Tuning a minibinder against a Nocardioides DUF3352 protein

The target is a DUF3352 domain-containing protein from Nocardioides, possibly just one domain of it. The binding site combines an acidic patch with a hydrophobic stretch that runs from a short helix into a glycine-rich loop.

Target sequence: MPVVVLLAAGCSDPADPVYPEDPDTSAISTEYDPSLEPSAAVLALVPSDATTLEVTDLDQLRLTLGFGFLNREASAAERARFWRALPKAATLSTGMLRPAAEELRAYGFGADDVAWEATYAGGADGWVMAFHDDVSMTQVEEAIRDRVGPLAGAVLDAERRVVTSAEPPEGDDSWAALEEVVDLVGQEANATYVERSCLPFDTVFGEGMEAQLAEAPRAALAALDPLEGFSVALGGSLATVKLGENRPDAFDRLRLDEVMPAIRPEFGAAFSRGVADPSTGRLGYDLQRPSAATALITDQHLPFAVCGD

Starting binder, 69 residues: MTRRLINLIKELRFSGLFDADEEEFREFLDSQPDQKLTEKQKEEYVELFRELRETPEFREERRKFRRRR

Predicted starting complex, target first:
């Protein structure tokens, strides 16, 4: 077996995490392009009044967990092993079609045929599912017509091979038209979380903690600029936070991690060895325990995204 | 590029196979311990690999791969 030691993993593990390249977002437009990373491609399908987006790239997860060739004809045991491994990985979904797997068998497709999926909330609530090339859109349409499980009431776009929970927005009414959101996505990742606001202090740190801050984190908190939105992209071994370009407060936001050991000790296991890059507005972390990172995201215990003045 | 070709590039990057010829790629497919592929599936992946090798995207990735080595 040829072994390629990734330059990042082999050369820099003891000293620094390797920053992923900042993705080129110039290709993102209001026209759906399935060749883009899922966090970028989905933006054309998210209504502009949503405030939260969670994207799970199931194909990326299959690759990073050692199931890169898993397909429709794999044994039931092989398929089950992937889904059993998934909760320990950096995922924001457990597979929307899984509860209906037995019923969907009659239609010839299921959760293993979904390439990526997303949920959005905070205004219009909904979801998006993208299917592999080898899935019959006629069978998907039939399952929708028959109102099978989560597909009840769903909308199929057979050309795009996408199912949505509701009619997708017109292009100018989608997240793809929002420059501040476009700048937050496109990182290759197992899962991506996007929030169009900052997080309240009490949500992140708990009630009563502001009065208990040590001097350094208190000064960092006081130095924060306003934050209009952020994203967290969870790879196999690295997490990338994007805050928007030109973030002079990036190091102050990194400093707030110091509060977490006393209140959320799992934070350092999830997001370790943090670094900041103010010019690109990014923070980078070693992702030691991916499942802890996804739990922190779900609960919004994210110190780097707290609201500033 | 199609989603299948994008996913294959990612697999080749992960597995370090940008210098592989078709026979070496076929042997890689034969060696998958947790993903038993049928002969039909292997032939489909070999055809996809052949298609991919003709793309400028693959050639660029291989050039990058060779430089890092």
């Amino acid at each position: 077996m040829p072994v390629v030691v990734l330059l990042a993993a082999g050369c820099s593990d003891p000293a620094d995490p390797v920053y992923p390249e900042d993705p080129d977002t110039s290709a993102i437009s209001t026209e759906y392009d399935p060749s883009l990373e899922p966090s970028a491609a989905v933006l054309a399908l998210v209504p502009s009044d949503a405030t939260t987006l969670e994207v799970t790239d199931l194909d990326q997860l299959r690759l990073t967990l050692g199931f890169g060739f898993l397909n429709r004809e794999a044994s039931a045991a092989e398929r089950a092993r992937f889904w059993r491994a998934l909760p320990k990985a950096a995922t924001l979904s457990t597979g929307m079609l899984r509860p209906a797997a037995e019923e969907l068998r009659a239609y010839g497709f299921g959760a293993d045929d979904v390439a990526w999926e997303a949920t959005y909330a905070g205004g219009a609530d909904g979801w998006v599912m993208a299917f592999h090339d080898d899935v019959s859109m006629t069978q998907v349409e039939e399952a929708i017509r028959d109102r099978v499980g989560p597909l009840a009431g769903a909308v199929l776009d057979a050309e795009r091979r996408v199912v949505t929970s509701a009619e997708p927005p017109e292009g100018d009414d989608s997240w793809a038209a929002l420059e501040e959101v476009v700048d937050l996505v496109g990182q290759e990742a197992n899962a991506t979380y996007v929030e169009r606001s900052c997080l309240p202090f009490d949500t992140v740190f708990g009630e009563g903690m502001e009065a208990q801050l040590a001097e350094a984190p208190r000064a960092a908190l006081a130095a924060l600029d306003p934050l209009e939105g952020f994203s967290v992209a969870l790879g196999g071994s690295l997490a990338t936070v994007k805050l928007g370009e030109n973030r002079p407060d990036a190091f102050d936001r990194l400093r707030l991690d110091e509060v977490m050991p006393a209140i959320r000790p799992e934070f350092g296991a999830a997001f370790s060895r943090g670094v900041a890059d103010p010019s690109t507005g990014r923070l980078g972390y070693d992702l030691q325990r991916p499942s802890a990172a996804t739990a922190l995201i779900t609960d919004q215990h994210l110190p780097f995204a707290v609201c500033g003045d | 590029m199609t989603r299948r070709l994008i996913n294959l590039i990612k697999e080749l990057r992960f597995s370090g196979l940008f210098d592989a010829d078709e026979e070496e790629f076929r042997e890689f497919l034969d060696s998958q311990p947790d993903q038993k592929l049928t002969e039909k599936q292997k032939e489909e992946y070999v055809e996809l690999f052949r298609e991919l090798r003709e793309t400028p995207e693959f050639r660029e990735e291989r050039r990058k791969f060779r430089r890092r080595r």

All structures and binding effects here are computed, so treat them as plausible guesses rather than measurements.

Residues belong to the binder unless I label them as target. On helix 1, R3 pairs with target D57 and D59, K10 with target E37, and R13 with target E188. E11, F28, L29, Q32, Q35, L37 and Y45 surround target F69. Each step mutates the parent, meaning the best design so far.

Step 1. After D34N and Q41E, predicted affinity is higher, and this becomes the parent. Loop residue 34 keeps its backbone hydrogen bond to target R81, adds a hydrogen bond to the target G66 backbone, and rests against target G66 and F67. Asparagine has a donor that aspartate lacks, which may explain the gain, though neither mutation is tested alone. On helix 3, residue 41 bonds to target N71 either way.

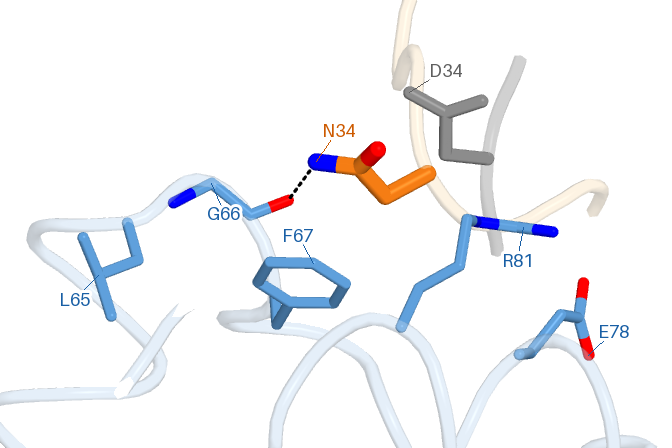
D34N near target G66, F67 and R81, with the old side chain gray, the new one orange and target residues blue. These views use one predicted model apiece and draw its polar contacts as dashes; the text counts only contacts that most of the models share.

Step 2. By the model's reckoning, I6T with F14V binds far more weakly than the parent. On helix 1, I6 lies against target S35 and F14 against target L63 and T64, while neither replacement holds a contact. These smaller side chains probably cannot reach.

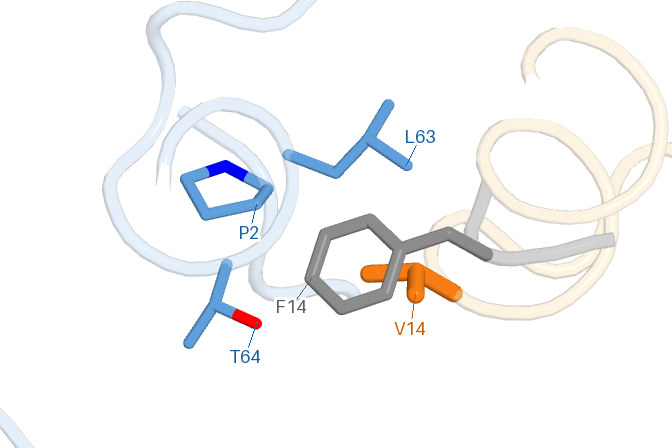
F14V beside target L63 and T64.

Step 3. So here's the deal with L29Y plus R63F: it is predicted to bind far worse. L29 on helix 2 touches target F69, while R63 on helix 4 has no lasting contact. The variant cannot be placed reliably, so crowding by the larger tyrosine is only a guess.

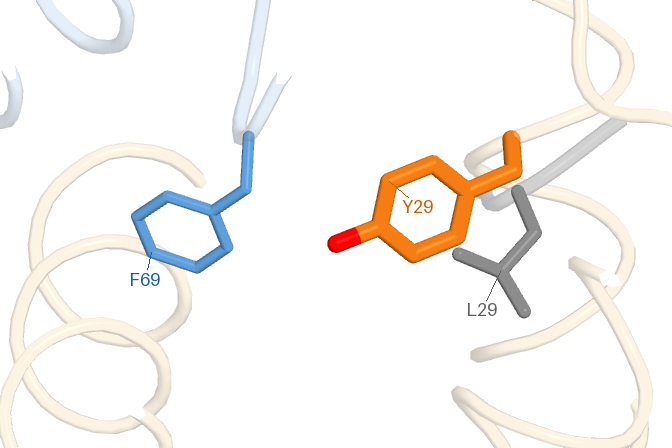
L29Y with target F69.

Step 4. The expected effect of M1Y, R13Q and R67Y is much weaker binding. Neutral Q13 loses the salt bridge to target E188, and K10 and F14 shed contacts too. M1 only grazes target S35, Y1 holds no contact, and residue 67 is uninvolved either way, so I suspect the lost charge.

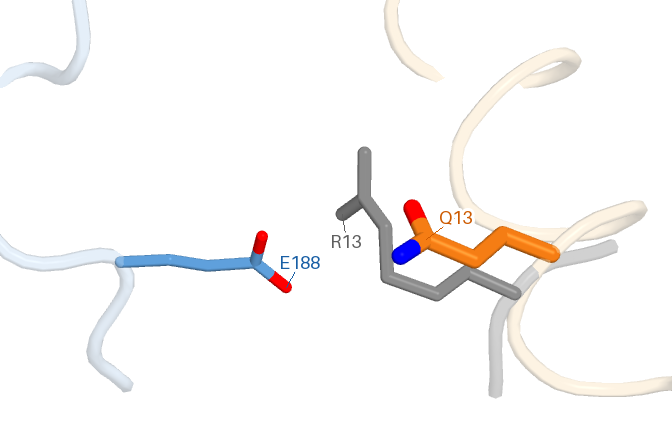
R13Q with target E188.

Step 5. For I9L, F14M and K40E, the computed effect is favorable, and all three carry forward. M14 gives up target T64 but keeps target L63, plausibly because methionine has the reach valine lacks. Residues 9 and 40 stay off the interface. Nearby, L8 meets target F69, K10 meets target L63, and the bridge to target D57, which varies between designs, passes from K10 to R3. No single mutation can claim the gain.

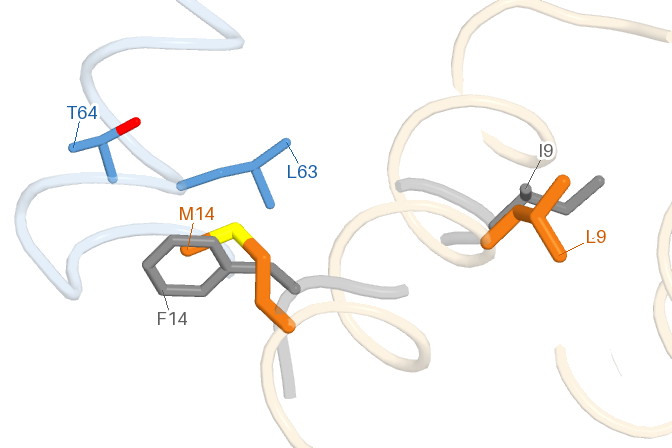
F14M and I9L with target L63 and T64.

Step 6. E11W, L29M and Q32W come out as unfavorable for predicted binding. W11 adds target G66 and G68 to its contacts, and W32 stays on target F69, but M29 and F28 leave that ring. The binder shifts and R3 loses its salt bridges. The bulky tryptophans may buy local contact at the expense of overall fit.

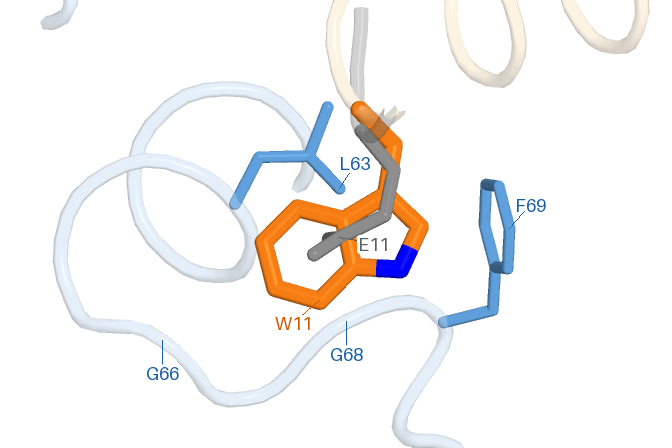
E11W among target L63, G66, G68 and F69.

Step 7. After L5K, E11K and E41Q, modelled affinity is far lower. K11 still touches target L63 and F69, Q41 still bonds to target N71, and residue 5 stays off the target. L8 slips off target F69, but that hardly explains so large a drop.

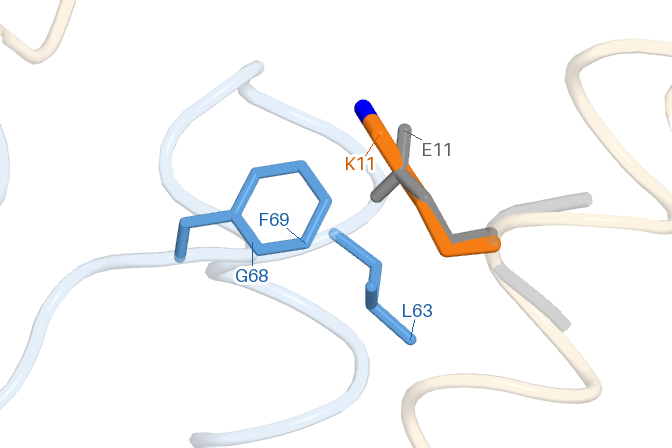
E11K beside target L63, G68 and F69.

Step 8. The model reckons M14T, Q32V and E41K make a far weaker binder. K41 turns a like-charge encounter with target E73 into a salt bridge. However, T14 loses target L63, V32 leaves target F69 and only brushes target L70, and R3 loses its bridge to target D59. As in step 2, a short residue 14 may be part of the trouble.

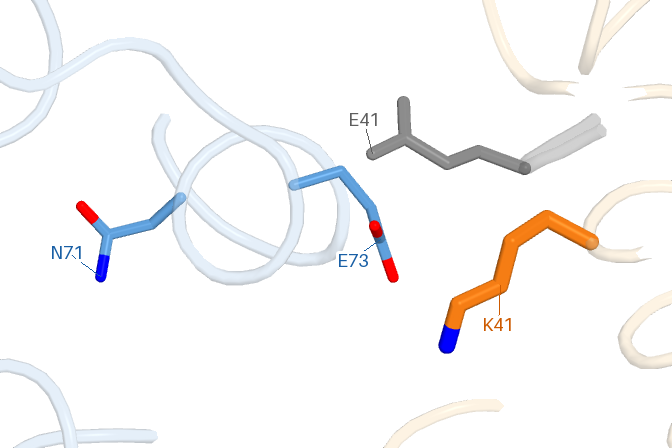
E41K with target N71 and E73.

Step 9. Here's the deal with L8M, E11I and Y45R: predicted binding is much worse. I11 keeps the glutamate's contacts, M8 now only skims target F69, and R45 stays on that residue while adding a bond to its backbone. Q35 loses target L70. Poorer packing around the target ring is possible, but the contacts don't settle it.

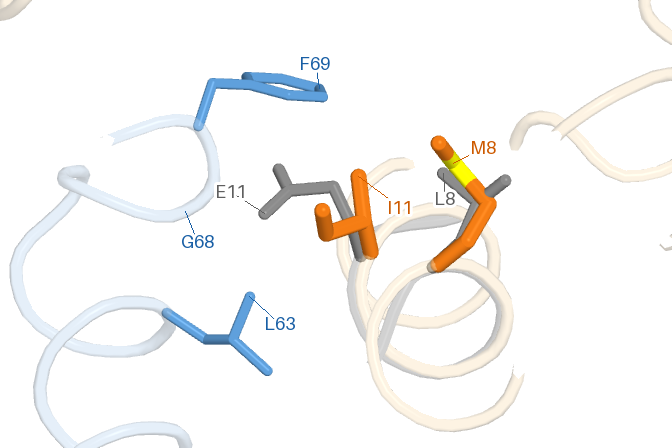
E11I and L8M near target L63, G68 and F69.

Step 10. With E11K, T38S and R62L, binding is expected to get far weaker. K11 again keeps the old contacts, and residues 38 and 62 hold none before or after. L8 leaves target F69, and the K36 backbone loses its bond to target E78. Sharing E11K with step 7 makes the charge reversal suspect, though the mechanism is unclear.

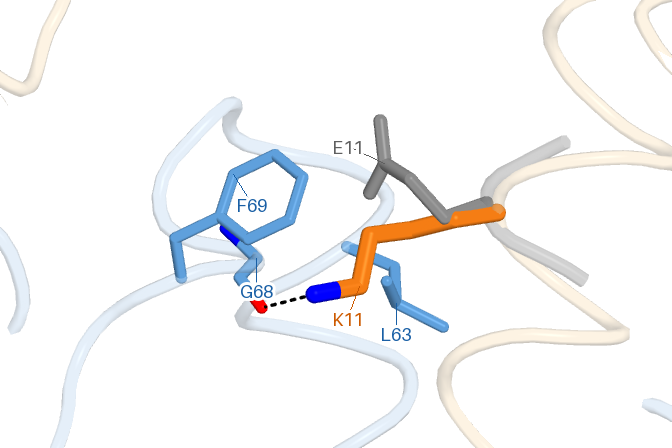
E11K with target L63, G68 and F69.

Step 11. For R3F, E11V and Q32E, the computed effect is strongly unfavorable, and no trustworthy binding position emerges. In the parent, R3 pairs with target D57 and D59, while E11 and Q32 flank target F69. Phenylalanine cannot form those salt bridges, which may contribute.

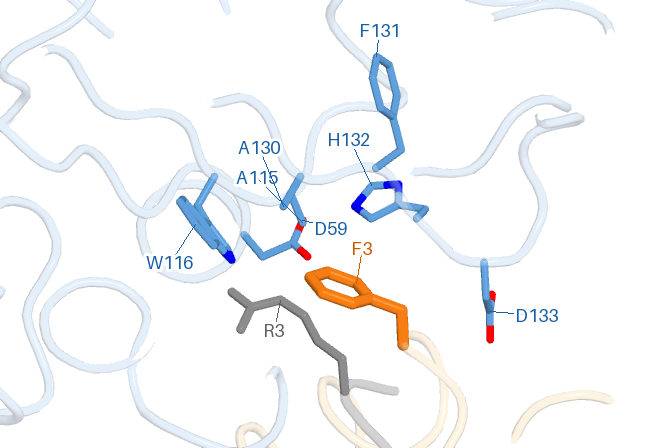
R3F near target D59, A115, W116 and D133.

Step 12. R13H, N34Q and E41N register as very unfavorable for predicted binding. The parent residues bond to target E188, G66 and N71 respectively. Histidine is mostly uncharged and the other two swaps change reach, so all three links could suffer, but the complex is too uncertain to tell.

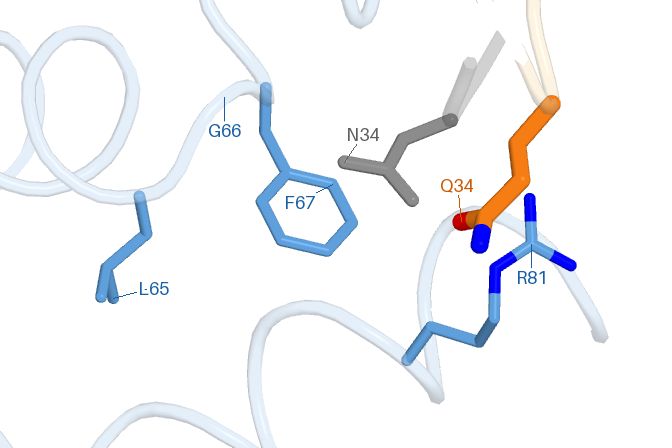
N34Q, overlaid on the parent's pose, with target G66, F67 and R81.

Step 13. After L8I and E41R, predicted affinity is about the same, so the parent stays. I8 loses target F69, while residue 41 swaps its bond to target N71 for a salt bridge to target D134. Either both positions are fairly tolerant, or a loss and a gain cancel.

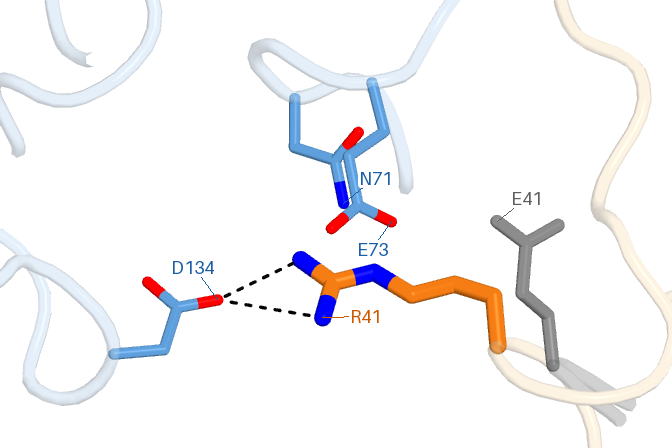
E41R with target N71, E73 and D134.

Step 14. By the model's estimate, K10R with Q35W is a far weaker binder. K10 normally pairs with target E37 and hydrogen bonds to target Q60, while loop residue Q35 nestles against target F67, F69 and L70. Larger residues may not fit these spots, but there is no dependable structure to check.

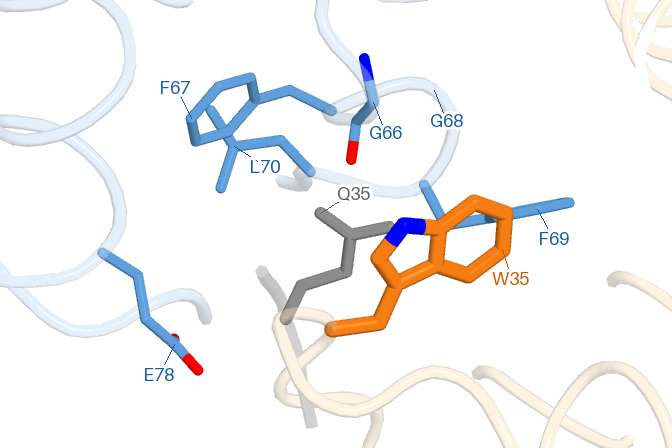
Q35W, overlaid on the parent's pose, with target F67, F69, L70 and E78.

Step 15. The deal with I6Y plus N7K is that it is predicted to bind far worse. Y6 trades contact with target S35 for a hydrogen bond to target E37. K7 still touches target D59 but loses the asparagine's hydrogen bond and forms no salt bridge. The binder shifts and R3 loses target D57, suggesting that this helix face has little room for extra bulk.

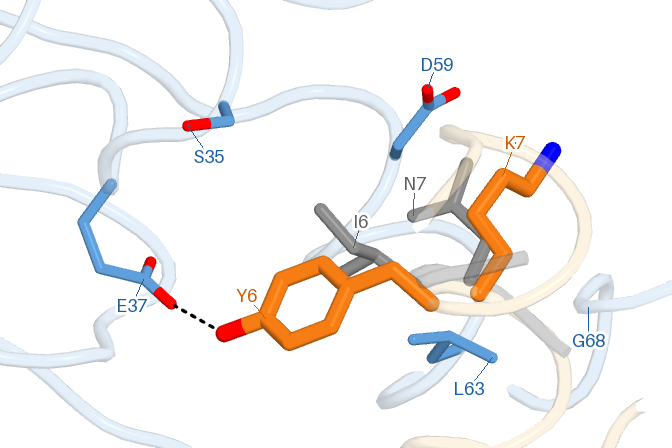
N7K and I6Y near target S35, E37 and D59.

Step 16. The expected effect of L8I and L37A is much weaker binding. Both positions lose target F69, and the K36 backbone lets go of target E78. Since L8I is also in the neutral step 13, the likelier cause is trimming loop residue L37, which removes hydrophobic cover from the ring.

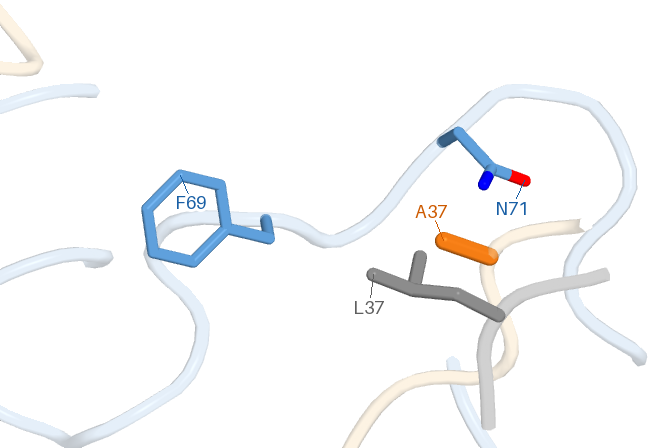
L37A beside target F69 and N71.

Step 17. For Q35I and E44K, the computed effect is favorable, and both are kept. I35 retains target F69 and L70 and exchanges target F67 for E78, so a compact hydrophobic residue seems to suit this spot. Residue 44 on helix 3 holds no contact either way, though lysine may complement the acidic target from a distance. R4 also gains a salt bridge to target D133.

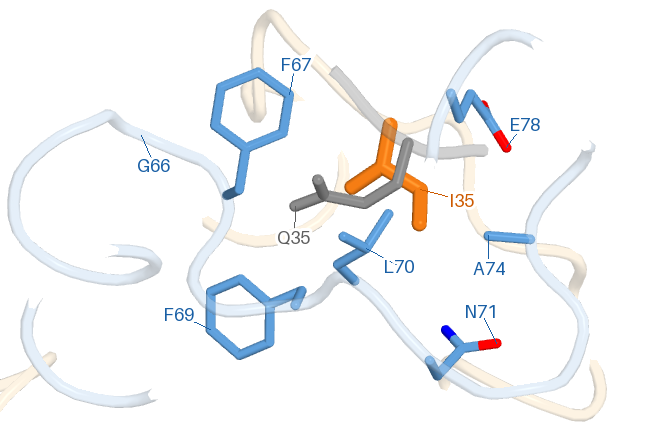
Q35I among target F67, F69, L70 and E78.

That variant is the best overall, carrying I9L, F14M, D34N, Q35I, K40E, Q41E and E44K. It is predicted to bind far better than the start, with a confidently modelled interface.

Final sequence: MTRRLINLLKELRMSGLFDADEEEFREFLDSQPNIKLTEEEKEKYVELFRELRETPEFREERRKFRRRR

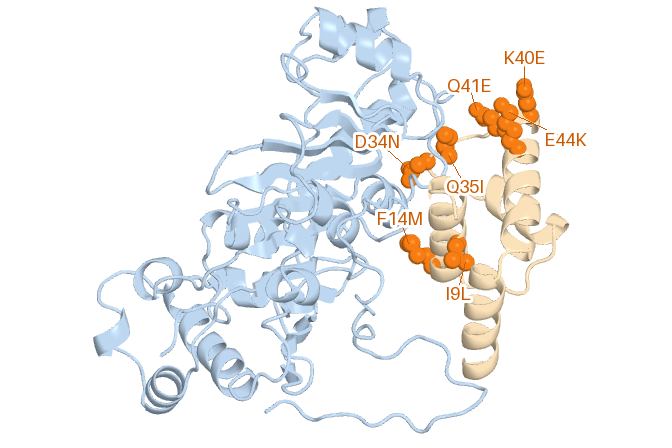
The final complex, with the target pale blue, the binder pale orange and side chains that differ from the start as orange spheres.

So what does this target want? Mutations always come in groups here, so individual preferences are inferences. Along the acidic patch, the predictions favor positive side chains at 3, 4, 10 and 13, with asparagine at 7 bonding to target D59. Position 14 does best with a hydrophobic residue long enough to reach target L63, such as methionine or phenylalanine.

Around target F69, they favor a hydrophobic cradle of F28, L29, I35, L37 and Y45, edged by L8, E11 and Q32, with N34 and the K36 backbone supplying hydrogen bonds nearby. Position 41 looks more negotiable. They argue against removing the positive interface charges on helix 1, shortening 14 or 37, forcing large aromatics into the cradle, and replacing E11, since every variant that changes it fares worse.